# Reading a nanobody's interface with an Erwinia heme-binding protein

The target is a heme-binding protein from Erwinia, or possibly one domain of it: MSGYNAVVSSQPEGWSDKTVASQIQPSRSFKLADALLLGQFVREHAAEFGVPVVFSMVDAQGTQRHFFSMDHAMLISHQLAYQKAWTAASLRMTTEKLGQQVQPDMELAGLQYTPGICCIGGGLPFWSGGQLLGAVGVSGGRVYQDIAIARFALAQFSRTRYPLEYSHHYKELACIQAQRG

The starting binder is a nanobody: DVQLVESGGGSVQAGGSLRLSCAASGKDLFFYEMGWFRQAPGKEREGVAAGRFVTGKTYYADSVKGRFTVSLDNAENTVYLQMNSLKPEDTALYYCAAVEYFPKDPLNPKEYDYWGQGTQVTVSS

Predicted structure:
Amino acid sequence: MSGYNAVVSSQPEGWSDKTVASQIQPSRSFKLADALLLGQFVREHAAEFGVPVVFSMVDAQGTQRHFFSMDHAMLISHQLAYQKAWTAASLRMTTEKLGQQVQPDMELAGLQYTPGICCIGGGLPFWSGGQLLGAVGVSGGRVYQDIAIARFALAQFSRTRYPLEYSHHYKELACIQAQRG
Amino acid sequence: DVQLVESGGGSVQAGGSLRLSCAASGKDLFFYEMGWFRQAPGKEREGVAAGRFVTGKTYYADSVKGRFTVSLDNAENTVYLQMNSLKPEDTALYYCAAVEYFPKDPLNPKEYDYWGQGTQVTVSS
Repeated sequence: MSGYNAVVSSQPEGWSDKTVASQIQPSRSFKLADALLLGQFVREHAAEFGVPVVFSMVDAQGTQRHFFSMDHAMLISHQLAYQKAWTAASLRMTTEKLGQQVQPDMELAGLQYTPGICCIGGGLPFWSGGQLLGAVGVSGGRVYQDIAIARFALAQFSRTRYPLEYSHHYKELACIQAQRG
Repeated sequence: DVQLVESGGGSVQAGGSLRLSCAASGKDLFFYEMGWFRQAPGKEREGVAAGRFVTGKTYYADSVKGRFTVSLDNAENTVYLQMNSLKPEDTALYYCAAVEYFPKDPLNPKEYDYWGQGTQVTVSS
């Protein structure tokens, strides 16, 4: 492989601006502004349920990008919201689905004892164009409320900002029940 | 996406009753805001009733309060609109609709993403 194939552009200064840059389409990244908007939707839906929650959002690397605690949210929820988000991003799986996979006789039963893992529903990963952007964790209500609040916020984000992809946990649960029956 | 199929429309005399059904497969309607809408010829589509079943709340247009009831059968994954004391002005094509979060106005058709094909209700005097 000669240096002849590695010849870099000899174009005048400014060549790298419009023409070359316009042909590169970077992967979407989940910005702080996006995390703040998602959090706003979580808070608004939680208020409609009448449930004070804690919210955490982590990016695809597991870095927390946004967090809040509504007034009167339970102490344990501060830890659980982060753990739900982190678990969901790490495994690319909802924490409710993980809860089914850690049952006795399931292959992942031991995973529930791993520090930092939360197997309680309310952690949901989300994608755009097949790329994991991160995960949301909601804790403070009943499990179905935590899940609904997170799903509703992702759905509203998808309609108002840009499309997101995320799992519908009840569809997956129904499939598991049908297999047993 | 959720696919909605309405049924139960038909003709009835004023004062009668009908029950409309809105069924879906593969999606749990409990986690949707479900609305019933109607459109008479030459008129705009208007909200009739809505169910926010995950919180247990329901909403009704003033013109149907006390006569219509929206409900969900989880086992059948079917939303119903029970219509009692029907009047000729209730004659319309009825649609069910769904959205996967809480709209600000549950009776505004612009807030809903998924729609059925509609079922005709005709109330004769």

Residues are numbered sequentially along each chain, not by an antibody scheme. All structures and outcomes here are computational predictions, not measurements.

The site is mostly helical, with the target's H45, E48 and F49 on one side and its Y144 to R159 stretch on the other. The nanobody reaches it with F31 from CDR1, R52, V54, T55 and K57 from CDR2, and several CDR3 residues, including Y101, F102 and D113. Each round makes several substitutions in the parent, the best design so far.

## CDR2 and CDR3 around the target's F152

How does a variant with R to S at position 52, T to L at 55, F to L at 102 and D to P at 105 compare with the parent? It is predicted to bind much more weakly. The binder's R52 and K57 salt bridges to the target's E48 disappear, although K104 forms a new one. L55 gains contact with E48, but L102 no longer reaches the target's F49.

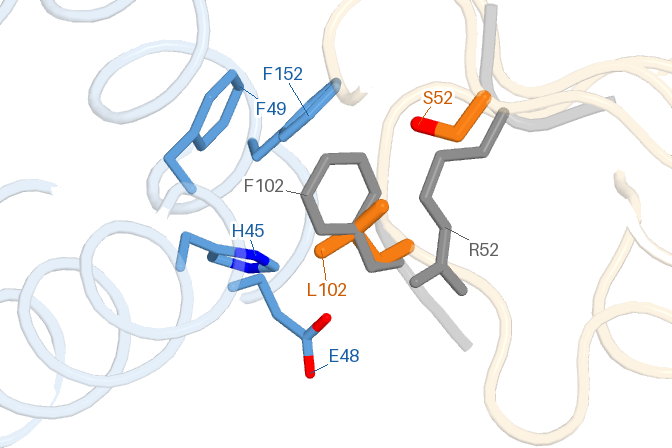
F to L at 102 and R to S at 52 near the target's H45, E48, F49 and F152, with old side chains gray, new ones orange and target residues blue. Dashes in these pictures mark polar contacts in a single prediction; the text goes by what most predictions agree on, which may be fewer bonds.

What do Y to K at position 101 and Y to W at 112 do to binding? They weaken it sharply in the prediction, leaving no reliable pose. The parent's Y101 lies against the target's H45, F152, A155, Q156 and R159, and hydrogen-bonds to R159. Lysine plausibly fits poorly, replacing a broad ring with a positive charge beside an arginine.

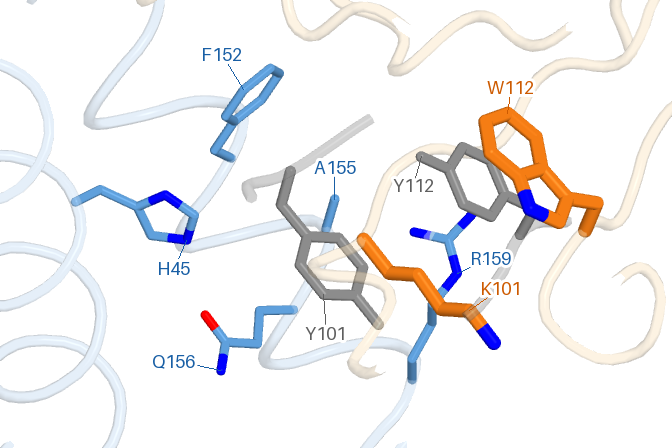
Y to K at 101 and Y to W at 112, with the target's H45, F152, A155, Q156 and R159.

What happens to affinity with G to E at position 26, F to L at 31 and F to V at 102? Predicted affinity plunges, and the binder's placement becomes uncertain. The parent's F31 rests on the target's A148 and Y170, and its F102 on H45, E48, F49 and F152. Shrinking both rings at once may remove too much contact surface.

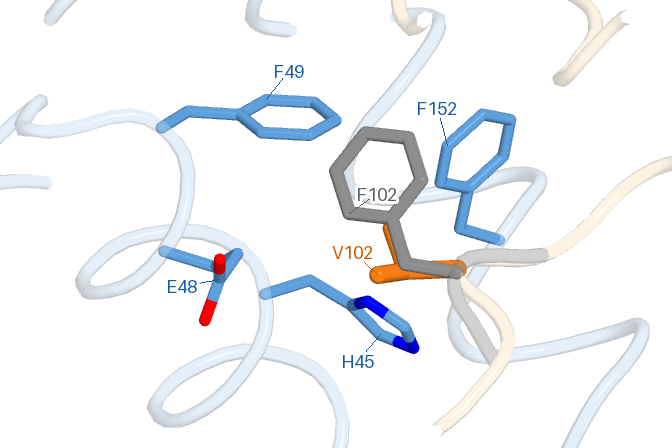
F to V at 102, with the target's H45, E48, F49 and F152.

How does the binder fare with V to E at position 54, V to W at 99 and D to Y at 113? Modelled binding is far weaker, with no dependable pose. The parent's V54 sits among the target's F49, Y144 and F152, an aromatic patch that probably resists a charge. Tyrosine at 113 also cannot keep aspartate's salt bridge to the target's R159.

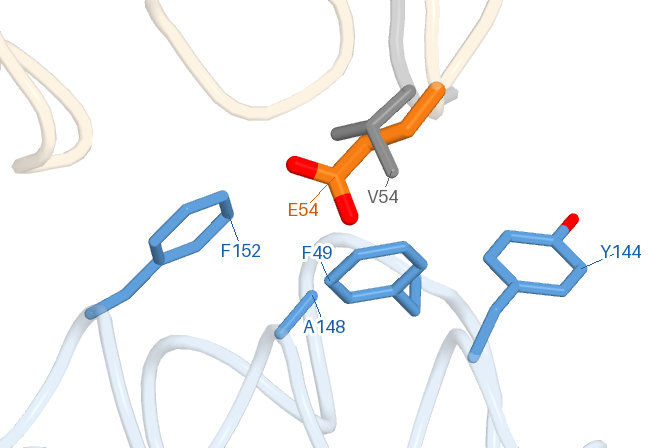
V to E at 54, laid onto the parent's pose, with the target's F49, Y144, A148 and F152.

What do F to L at position 30 and Y to M at 101 do to binding? They are predicted to weaken it greatly, and the complex has no convincing arrangement. The parent's F30 makes no steady contact, so suspicion falls on 101. Methionine is hydrophobic, but lacks tyrosine's flat ring and hydroxyl.

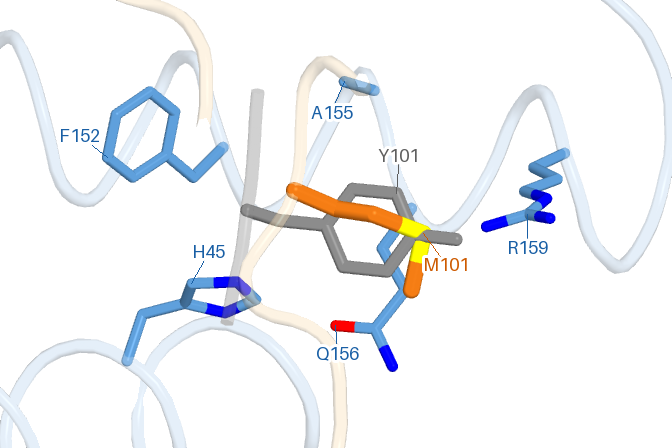
Y to M at 101, with the target's H45, F152, A155, Q156 and R159.

## CDR1 and the neighboring loops

What do G to I at position 26 and F to Y at 31 do to affinity? They raise predicted affinity, and both pass into the new parent. I26 reaches the target's Y170, which glycine did not, while Y31 keeps A148 and lets go of Y170. The added nonpolar contact may help, but neither substitution is tested alone.

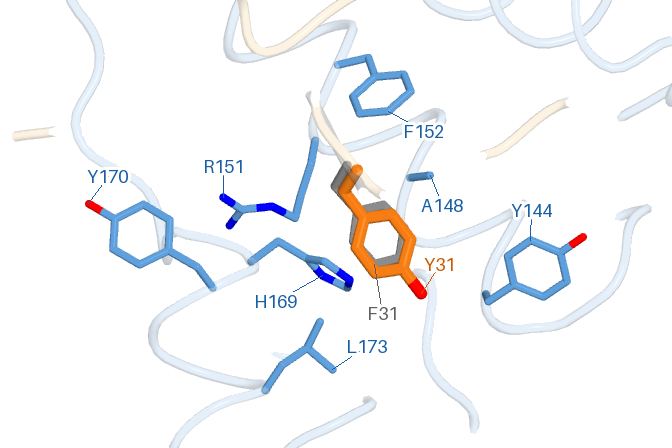
F to Y at 31, with target residues including Y144, A148, R151 and Y170.

How does a variant with E to Q at position 33, T to L at 55 and F to P at 102 compare? It is expected to bind more tightly and becomes the parent. The pose shifts: F30 meets the target's Y144, and Y31 adds I147 and R151. L55 covers the target's E48 and F49, P102 keeps only F152, and Q33 makes no steady contact.

The binder's K57 loses its salt bridge, so the new packing seems to outweigh the losses. Leucine at 55 also appeared in the much weaker first variant, so it is no guarantee by itself.

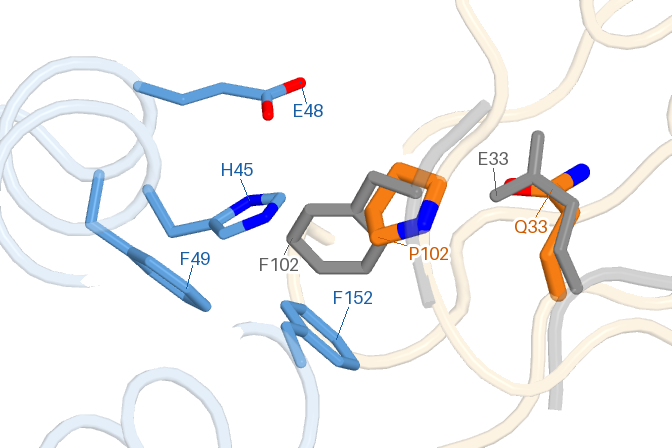
F to P at 102 and E to Q at 33, with the target's H45, E48, F49 and F152.

## CDR3 beside the target's R159

What do E to W at position 100, Y to V at 101 and Y to W at 112 do to binding? Computed binding falls steeply, and no trustworthy pose emerges. The parent's E100 hydrogen-bonds to the target's Y166, and valine is probably too short to span the surface that Y101 covers.

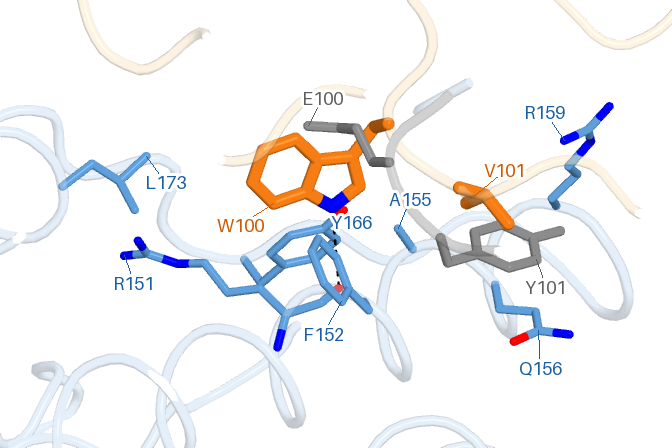
Y to V at 101 and E to W at 100, with target residues including F152, A155, R159 and Y166.

Where does affinity go with L to E at position 55, Y to W at 101 and Y to F at 112? It drops in the prediction. W101 touches the same target residues as tyrosine but loses the hydrogen bond to R159, suggesting that a ring does only part of the job. E55 brings a negative charge near the target's E48 and loses that contact, and the binder's R52 bridge to E48 goes too.

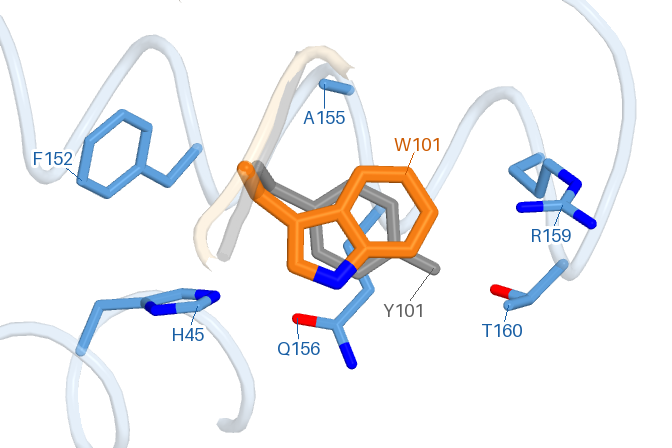
Y to W at 101, with the target's H45, F152, A155, Q156, R159 and T160.

How does the binder fare with F to M at position 30, V to Y at 99, E to V at 100 and E to Q at 111? It is predicted to bind far more weakly. Y99 gains a hydrogen bond to the target's R159 while Y101 loses its own, and V100 trades the bond to Y166 for contact with A155. The binder's D28 also comes near the target's E96, a like charge. Removing acids near R159 may add to the cost.

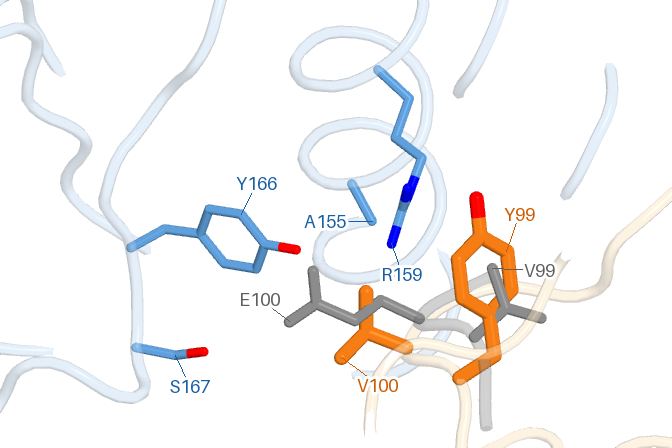
E to V at 100 and V to Y at 99, with the target's A155, R159, Y166 and S167.

What do V to A at position 54, P to L at 102, P to E at 103 and P to T at 106 do to binding? They weaken modelled binding. A54 retains only the target's F49, and L102 has no steady contact. Y101 leaves F152 and switches its hydrogen bond from R159 to Q156. Replacing these prolines together may reshape CDR3.

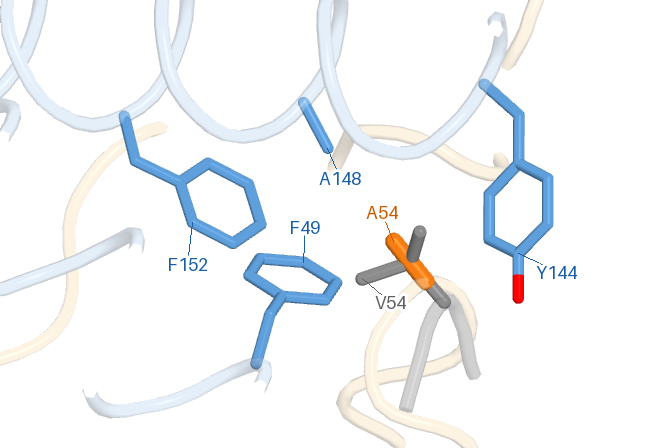
V to A at 54, with the target's F49, Y144, A148 and F152.

## The loops across the target's aromatic patch

What happens to affinity with Y to F at position 31, Y to R at 101 and P to F at 102? Predicted affinity collapses, with no well-defined pose. Phenylalanines at 31 and 102 were present in the starting design, making R101 the likelier culprit. It puts a positive charge beside the target's R159.

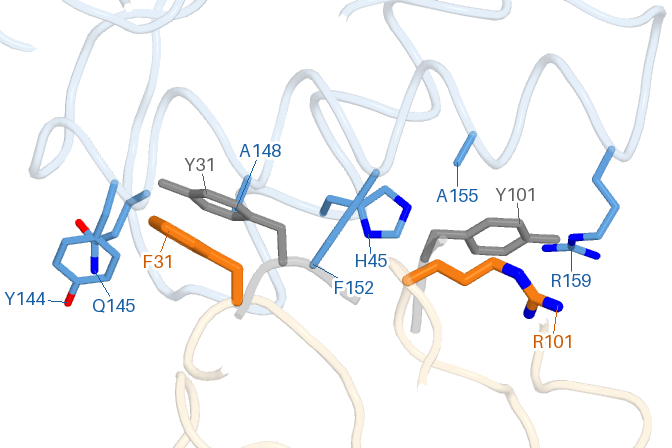
Y to R at 101 and Y to F at 31, with target residues including H45, A148, F152 and R159.

How does a variant with Y to F at position 31, R to F at 52, L to M at 55 and P to Y at 102 compare? It is expected to bind much more weakly. F31 and M55 keep their predecessors' contacts, but the pose moves. F52 abandons the salt bridge for the target's F152, while Y102 leaves F152 for E48. The bulky rings may be forcing a poorer fit.

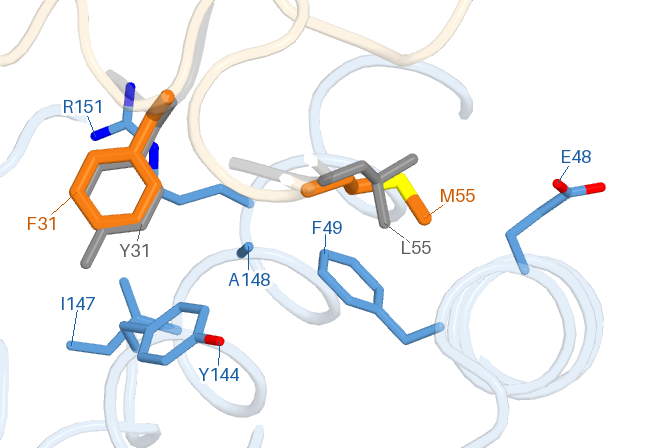
Y to F at 31 and L to M at 55, with the target's E48, F49, Y144, I147, A148 and R151.

What do Y to F at position 31, V to I at 54, Y to R at 101 and E to D at 111 do to binding? They weaken predicted binding severely, leaving the pose unresolved. The other substitutions are conservative, which again points toward arginine displacing Y101 from its place on the target's F152 and R159.

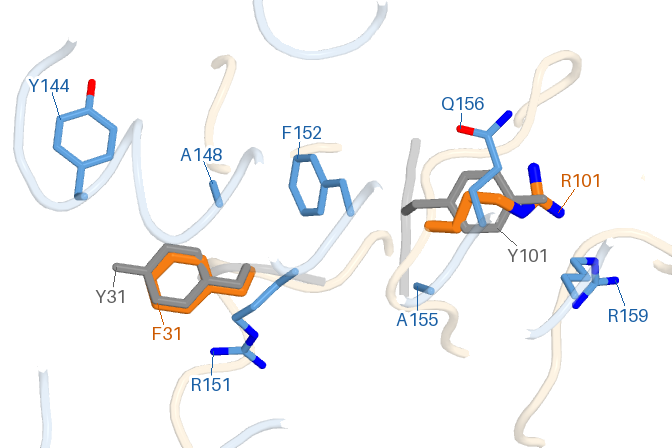
Y to R at 101 and Y to F at 31, with target residues including A148, R151, F152 and R159.

Where does affinity go with Y to I at position 32, V to D at 54, L to M at 55 and E to R at 111? Computed affinity falls a long way, and the binder finds no reliable position. Aspartate, like glutamate earlier, probably suits the target's F49, Y144 and F152 poorly. The binder's R111 could also repel the target's R159.

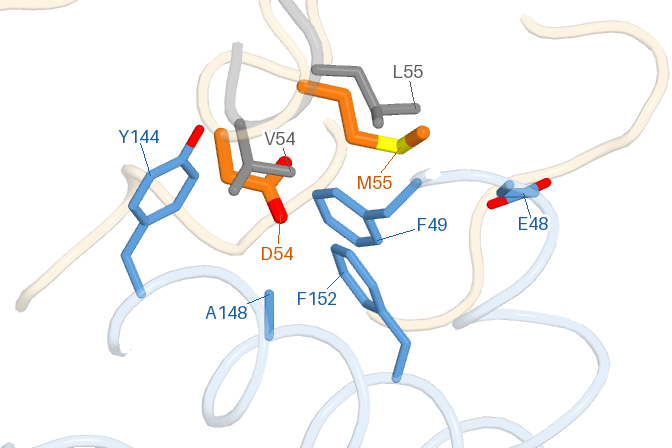
V to D at 54 and L to M at 55, with the target's E48, F49, Y144, A148 and F152.

How does the binder fare with R to K at position 52, V to A at 54, P to T at 103 and P to N at 106? It is predicted to bind more tightly, and all four substitutions are kept. The contacts do not explain why: K52 loses the bridge to the target's E48, A54 touches only F49, and T103 and N106 make no steady contact. Unlike the earlier, weaker A54 variant, this one retains P102.

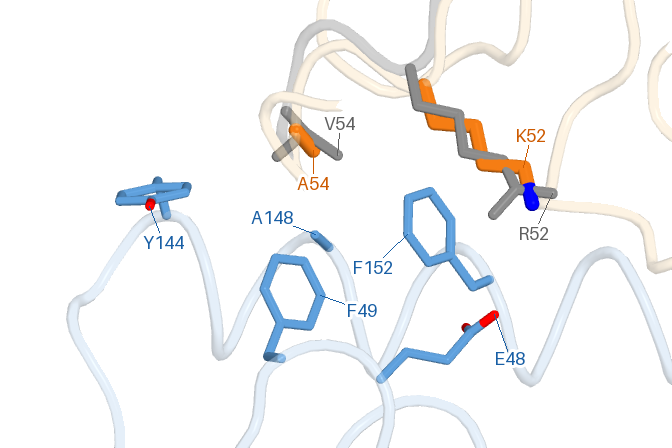
V to A at 54 and R to K at 52, with the target's E48, F49, Y144, A148 and F152.

## What this target wants

That variant is the best overall, with a confidently modelled interface and far stronger predicted binding than the start: DVQLVESGGGSVQAGGSLRLSCAASIKDLFYYQMGWFRQAPGKEREGVAAGKFALGKTYYADSVKGRFTVSLDNAENTVYLQMNSLKPEDTALYYCAAVEYPTKDNLNPKEYDYWGQGTQVTVSS

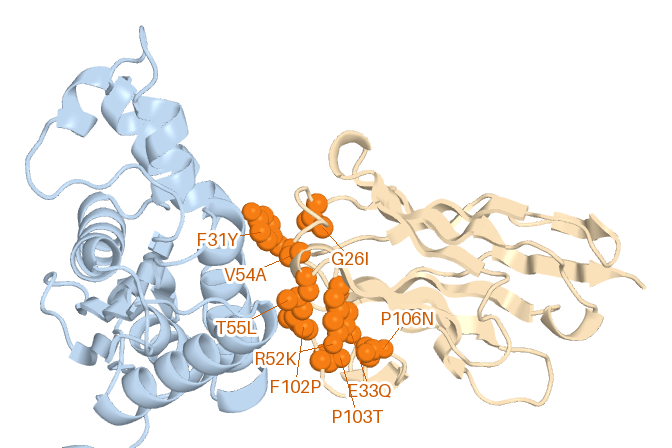
The whole final complex, with the target pale blue, the binder pale orange and side chains that differ from the start as orange spheres.

The predictions favor tyrosine at binder position 101, lying across the target's H45, F152, A155 and Q156 and hydrogen-bonding to R159. Every variant replacing it fares worse, though each carries other substitutions. They also favor acids nearby: E111 and D113 form salt bridges with the target's R159, and E100 hydrogen-bonds to its Y166.

Elsewhere, the favored binder sets aromatic F30 and Y31 against the target's Y144 to R151 stretch, nonpolar A54 and L55 against F49, and compact P102 against H45 and F152. A salt bridge to the target's E48 appears dispensable. The predictions argue against acids at 54 or 55, positive charges beside the target's R159, and bulky rings at 52 and 102 together.